# Substitutions in a Helical Minibinder against a MogA/MoaB Family Protein

The target is a MogA/MoaB family molybdenum cofactor biosynthesis protein from Bacillaceae.

Target sequence: MWKVVVITVSNSVFQRKKPADTAVQIISCLHDCLNLHDGLKDSTISQDCVPDEIETIRETLIQWIDRERADLIITTGGTGLSRDDVTPEATRQVIDRFIPGMAEEMRRMALQTSRRAMLTRGLAGTRGNSLIINLPGSPESALTCLHAIHDQLLHALQVLQEDREQLAKEHKEIW

Starting design, a 74-residue minibinder: STFEKALKIMKKAIDLYGIDNEYYEFFAKSQDKIEGKDPALMDRIKELSADVKEDELYDVMNEFLVIAKIAERN

Structure prediction before any mutation:
Amino acid sequence: MWKVVVITVSNSVFQRKKPADTAVQIISCLHDCLNLHDGLKDSTISQDCVPDEIETIRETLIQWIDRERADLIITTGGTGLSRDDVTPEATRQVIDRFIPGMAEEMRRMALQTSRRAMLTRGLAGTRGNSLIINLPGSPESALTCLHAIHDQLLHALQVLQEDREQLAKEHKEIW
Amino acid sequence: STFEKALKIMKKAIDLYGIDNEYYEFFAKSQDKIEGKDPALMDRIKELSADVKEDELYDVMNEFLVIAKIAERN
């Protein structure tokens, strides 16, 4: 059972000027990637939305990780070169350990269709036992990146979950 | 019906926020794949449609779009 959140980083979606299109597509794909084949039974995939503001993004990530105990946090948007693209900088302030191989594989796959993918700045990493992944804002780009790493998501989550369980067991057994 | 209630909620959200009617049509098309065919998705629609306040309409719309996208794959 996984607790997942998809956070849209977008001023226009935050202002409710359009639906969260990319998040909708990400969530539908996660249903397959995380072996959620029974539809929305015991739905654990939440949506959130924040503006392109570094402090708001950071605080929202921390709330989902530290308070809500989400296992997987996916952001979409804010990974390009625009002045307003600050998602990686906010994410860097939250992450304990980087997973550079995930970001590398997402970029490698995206480069197959567009050399502009070399300009993306999205990160992947962990905070405590939570996995954090930055995806691009457009549906096509976000799905390309997600497909690039989707086969490793369940394993990564299982490793992080086992570590959390082992630490809890050791604490209880010592004291 | 419960799906007809969800259609009214979707229309309210689209009208309130000035969102393109193509999203309403996309959700409406999913009725044939969900109603009477997918109890899990129908149960989620029932849950989302219960006691929806005006300030919840935008979020419920996005959840309906997720449901419609999942149904499209079936």
């Amino acid at each position: 059972m996984w607790k997942v959140v998809v956070i849209t980083v977008s001023n226009s979606v935050f202002q409710r000027k359009k639906p969260a299109d990319t998040a909708v597509q990400i969530i539908s794909c996660l249903h397959d990637c995380l072996n959620l084949h029974d539809g929305l039974k015991d739905s654990t995939i939440s949506q959130d939305c924040v503006p392109d503001e570094i402090e708001t993004i950071r605080e929202t990530l921390i709330q989902w990780i530290d308070r809500e105990r989400a296992d997987l946090i996916i952001t979409t948007g804010g990974t390009g070169l625009s002045r307003d693209d600050v998602t990686p900088e906010a994410t860097r302030q939250v992450i304990d350990r980087f997973i550079p191989g995930m970001a590398e594989e997402m970029r490698r796959m995206a480069l197959q269709t567009s050399r502009r993918a070399m300009l993306t700045r999205g990160l992947a990493g962990t905070r405590g036992n939570s996995l954090i992944i930055n995806l691009p804002g457009s549906p096509e780009s976000a799905l390309t990146c997600l497909h690039a790493i989707h086969d490793q998501l369940l394993h990564a989550l299982q490793v992080l979950q086992e570590d959390r369980e082992q630490l809890a067991k050791e604490h209880k057994e010592i004291w | 019906s419960t799906f007809e209630k969800a259609l009214k909620i979707m229309k309210k959200a689209i009208d309130l926020y000035g969102i393109d009617n193509e999203y309403y049509e996309f959700f409406a098309k999913s009725q044939d794949k969900i109603e009477g065919k997918d109890p899990a998705l129908m149960d989620r629609i029932k849950e989302l449609s219960a006691d929806v306040k005006e300030d919840e309409l935008y979020d419920v719309m996005n959840e309906f779009l997720v449901i419609a996208k999942i149904a499209e794959r079936n």

Every structure and every outcome described here is computed; none has been measured at the bench.

## N62L

The first design replaces N62, on the binder's helix 4, with leucine. In the parent, here the starting design, the asparagine side chain hydrogen-bonds to the backbone of target A20. Predicted binding is far weaker, so N62 stays. L62 lies against target P19, A20 and Q47, but the hydrogen bond is gone, as are Y58's bond to the backbone of V13 and R73's to S28. A likely reason is that leucine, being nonpolar, cannot replace asparagine's hydrogen bond.

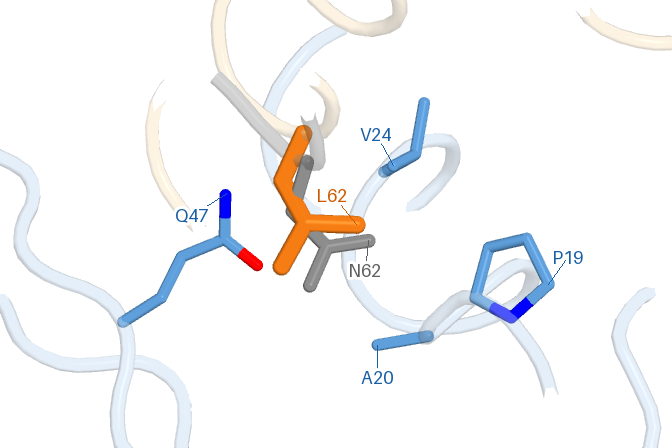
N62L, with the old side chain in gray, the new one in orange and target residues P19, A20, V24 and Q47 in blue. Here and below, any dashes link polar atoms that lie close in one sampled model; the text follows the consensus of the predictions, so the two can differ.

## L65I + R73K

Two helix 4 residues change together. L65 rests on target P19 and V24. R73, near the end of the binder, forms a salt bridge with target D32, hydrogen-bonds to S28 and covers S28 and C29. The pair is predicted to bind far more weakly than the parent, which is kept. I65 still meets P19 and V24, and K73 keeps both the salt bridge and the hydrogen bond but loses the broader contact with S28 and C29. Lysine's side chain carries the same charge in a different shape, which may account for that loss. The design cannot show which substitution does the harm.

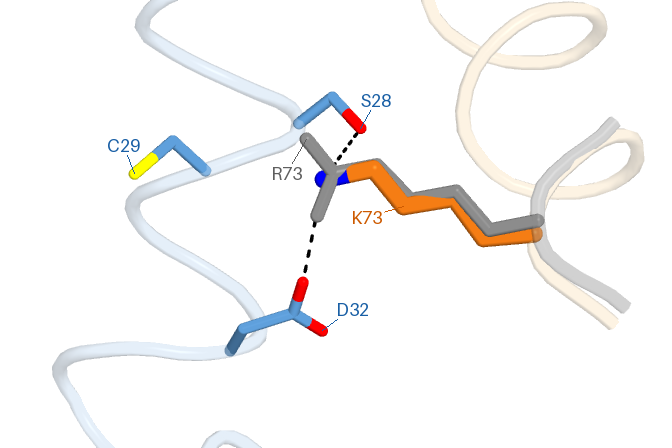
R73K beside target residues S28, C29 and D32.

## K69R + I70V

These neighbors also sit on helix 4. K69 lies over target V24 and S28, while I70 touches S28, H31 and L40. With both substitutions, predicted binding is stronger, and the pair is carried forward into a new parent. R69 now forms a salt bridge with target D21 and rests on Q25; V70, the smaller residue, keeps only S28. Y23 loses its hydrogen bond to D21, and R73 loses its bond to S28. The new salt bridge, a pairing of opposite charges, may contribute to the gain, but the two substitutions were not tested apart.

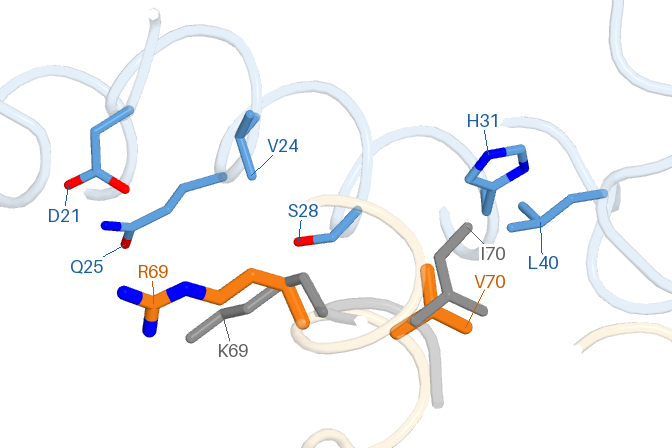
K69R and I70V beside target residues D21, V24, Q25, S28, H31 and L40.

## N62F + L65I

This design puts phenylalanine at 62 and isoleucine at 65. In the parent, N62 still holds the backbone of target A20, and L65 still covers P19 and V24. Predicted binding is far weaker, and both original residues are retained. Neither new side chain is placed reliably in the model, so no contacts can be read from it. Phenylalanine is bulkier than asparagine and cannot make its side-chain hydrogen bond, which may be part of the problem; the share due to L65I is unknown.

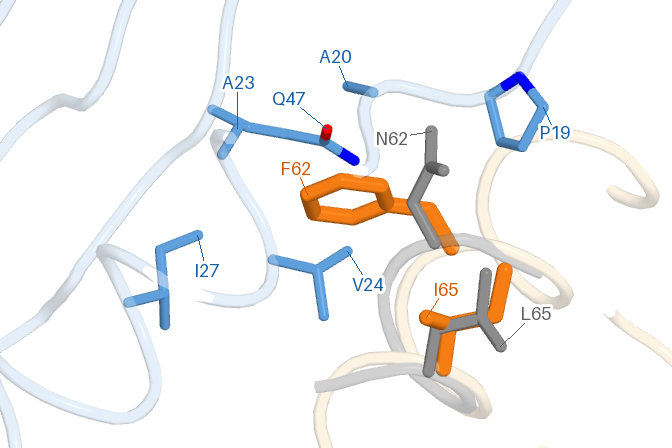
N62F and L65I beside target residues P19, A20, A23, V24, I27 and Q47.

## Y17S + K53D

Y17, on helix 1, hydrogen-bonds to target R16 and lies against it. K53, in a loop, has no lasting contact with the target. Serine replaces the first and aspartate the second. The result is weaker predicted binding, and the parent stands. S17 only grazes R16, while D53 remains as detached as K53 was. The loss of tyrosine's large aromatic surface is a plausible cause, though the design does not separate it from the charge reversal at 53.

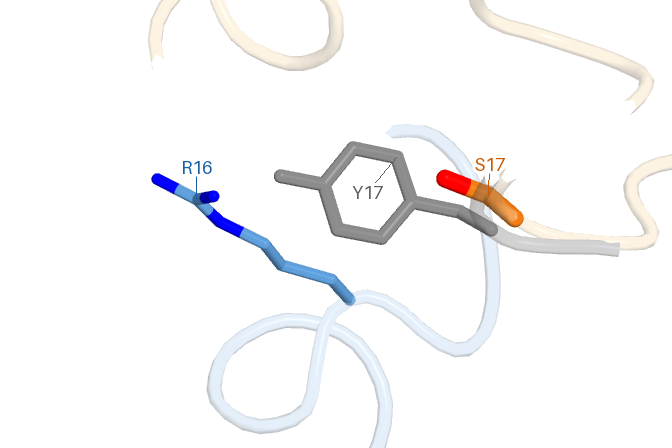
Y17S beside target residue R16.

## R73Y

Here R73 is tested alone, with tyrosine in its place. In the current parent the arginine keeps its salt bridge with target D32 and its contact with S28 and C29. Predicted binding falls far below the parent's, and R73 remains. Y73 has only marginal contact with S28 and no longer reaches D32. Tyrosine is normally uncharged, so losing the charge pairing with an acidic residue is the likeliest explanation.

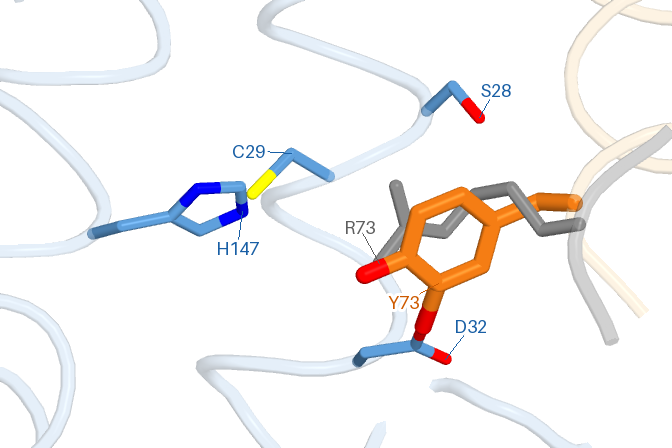
R73Y beside target residues S28, C29, D32 and H147.

## L41F

L41, on helix 3, sits against target L40, one nonpolar side chain on another. Phenylalanine keeps the nonpolar character but adds an aromatic ring. This design has weaker predicted binding than the parent, so L41 is kept. F41 still meets L40, and no other contact is recorded as changing. The contacts therefore do not explain the drop.

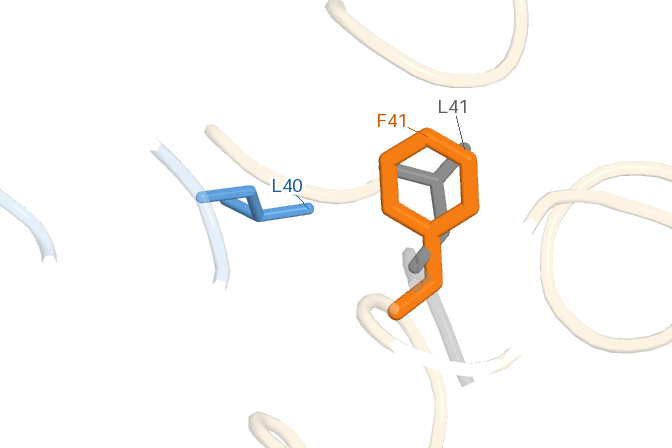
L41F beside target residue L40.

## Y23R

Y23, on helix 2, covers target P19 and D21. Arginine brings a positive charge in place of the aromatic ring. Predicted binding is far weaker, and Y23 stays in the parent. The model does not settle on a position for R23, so whether it could pair with D21 remains open. The loss of an aromatic surface beside P19 may matter more than any attraction to that aspartate.

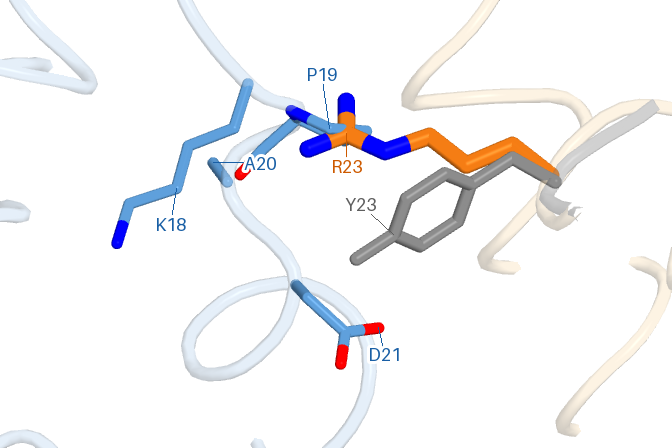
Y23R laid onto the earlier design's pose, beside target residues K18, P19, A20 and D21.

## E63D

E63 lies on helix 4 at the edge of the interface, with only slight contact with target Q47. Aspartate keeps the negative charge on a shorter side chain. Predicted binding is essentially unchanged, and E63 is retained. D63 has the same slight contact with Q47, which fits a position where little depends on side-chain length.

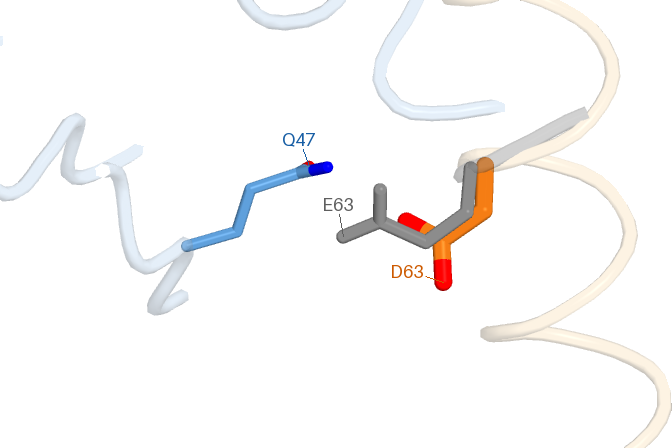
E63D beside target residue Q47.

## I19V + Y58A

I19, in the loop after helix 1, rests on target K18 and P19. Y58, on helix 4, covers R16, K18 and P19 and hydrogen-bonds to the backbone of K18. Valine and alanine replace them. Predicted binding is far weaker, and neither substitution is adopted. Neither new residue has a dependable position in the model. Alanine lacks both tyrosine's ring and its hydroxyl group, so Y58A is the more drastic change chemically, but the design does not isolate its effect from that of I19V.

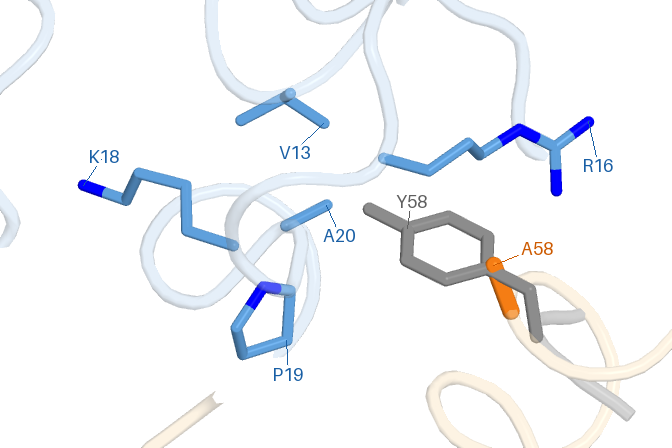
Y58A beside target residues V13, R16, K18, P19 and A20.

## V66P

V66 sits within helix 4 and touches target V24 and I27. The substitution is proline. It leaves predicted binding far weaker, and the parent keeps its valine. P66 is not positioned with any certainty. Proline is nonpolar like valine, but it disfavors the interior of a helix, so the probable damage is to the helix that carries much of the interface.

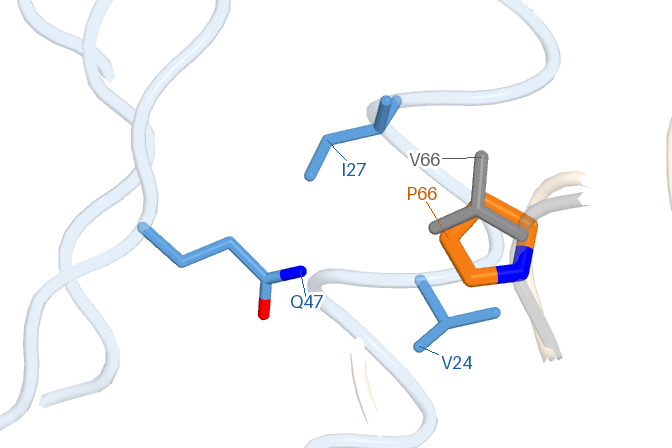
V66P laid onto the earlier design's pose, beside target residues V24, I27 and Q47.

## M61A

M61, on helix 4, lies against target P19. Alanine shortens it to a single methyl group. Predicted binding is far weaker than the parent's, and M61 is retained. The model gives no trustworthy placement for A61. The simplest inference is that alanine is too small to replace methionine's nonpolar contact with the proline.

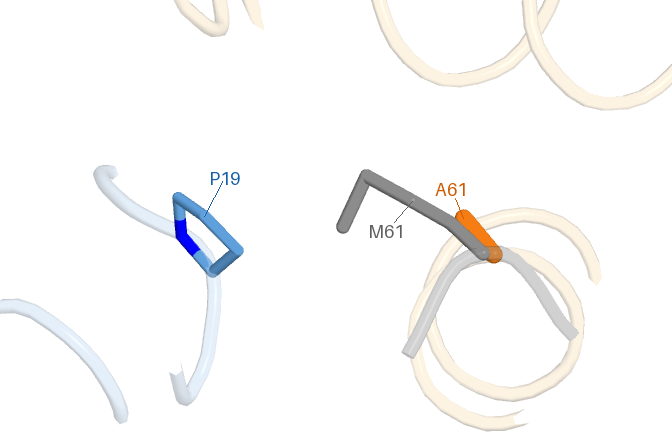
M61A beside target residue P19.

## E63K

Position 63 is tried again, this time with lysine, which reverses the charge of a residue that makes only slight contact with target Q47. Predicted binding is about level with the parent's, and E63 stays. K63 touches Q47 just as lightly. Elsewhere R44, V66 and V70 gain contacts with target L40, without a predicted benefit. Charge at this position appears to matter little.

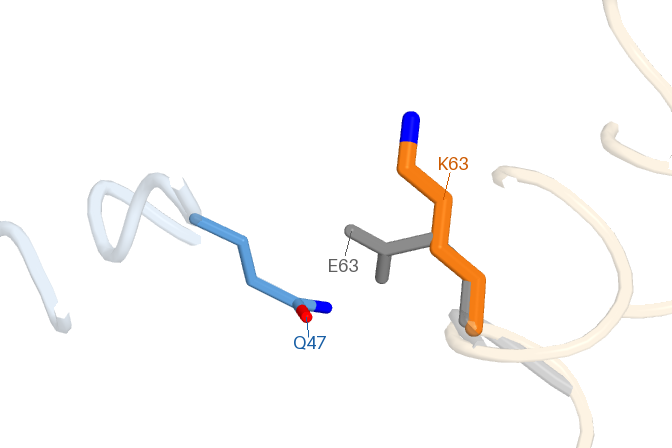
E63K beside target residue Q47.

## R69Y

R69, gained earlier on helix 4, forms a salt bridge with target D21 and rests on Q25. Tyrosine gives up the charge for an aromatic ring with a hydroxyl group. Predicted binding is stronger, and Y69 joins V70 in the new parent. Y69 covers V24 and Q25 and hydrogen-bonds to Q25, while nearby N62 also comes to touch V24. Tyrosine can offer both nonpolar surface and a polar group, which may suit this mixed patch better than the salt bridge did.

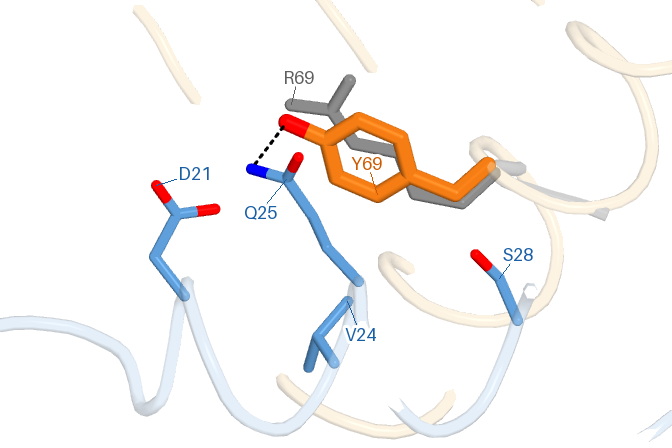
R69Y beside target residues D21, V24, Q25 and S28.

## I67N

I67, on helix 4, has only a faint contact with target L40. Asparagine makes the side chain polar. Predicted binding is weaker, and I67 is kept. N67 has no lasting contact with the target, and L41 loses its own contact with L40. A polar side chain is a poorer match for leucine, which may explain part of the decline.

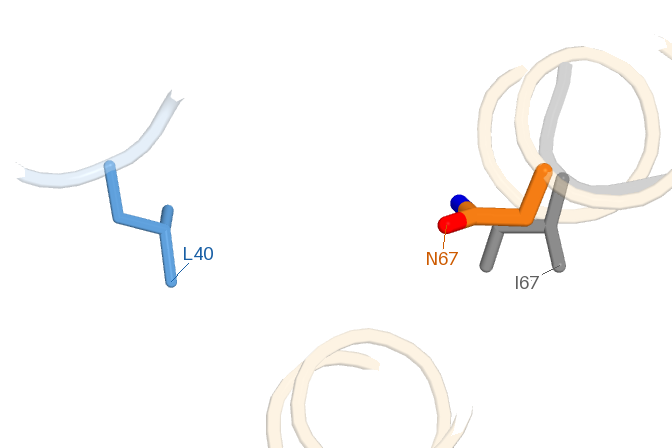
I67N beside target residue L40.

## The final design

The best design carries K69Y and I70V relative to the starting design, and its predicted binding is far stronger.

Final design: STFEKALKIMKKAIDLYGIDNEYYEFFAKSQDKIEGKDPALMDRIKELSADVKEDELYDVMNEFLVIAYVAERN

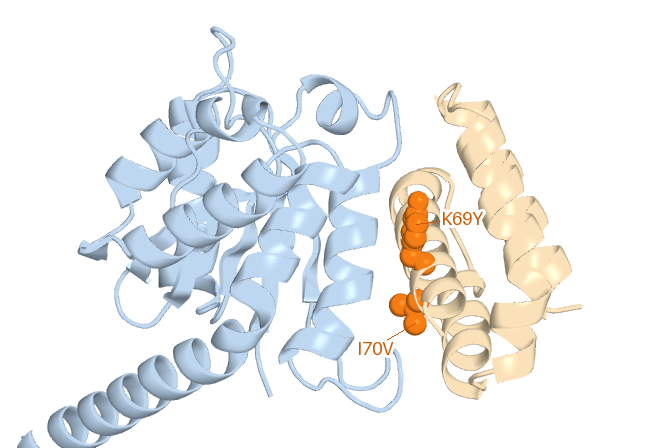
The whole final complex, with the target in pale blue, the binder in pale orange and the side chains that differ from the start as orange spheres.

## What this target wants from a binder

The predictions favor a binder whose helix 4 runs along target residues P19 to D32, supported by side chains from the other helices. Around P19 they favor broad nonpolar or aromatic surface: M61 and Y23 each fare far better than the alanine or arginine tried there. Y17, I19 and Y58 extend this surface over R16 and K18, although their substitutions were tested only in pairs.

Position 62 favors a side chain that can hydrogen-bond to the backbone of A20; leucine alone is heavily penalized. Position 69 favors tyrosine over arginine, beside V24 and Q25. Position 73 favors a positive charge facing D32, and arginine is the safer choice, since lysine was tried only alongside L65I. That isoleucine appears only in poor pairs, so leucine at 65 is the cautious choice rather than a proven need. Valine at 70 belongs to a successful pair, but its own contribution is unknown.

Near L40, the predictions favor leucine at 41 over phenylalanine and isoleucine at 67 over asparagine. Proline within helix 4 is best avoided, as its result at 66 suggests. Position 63 tolerates either charge, leaving it freer for other design needs.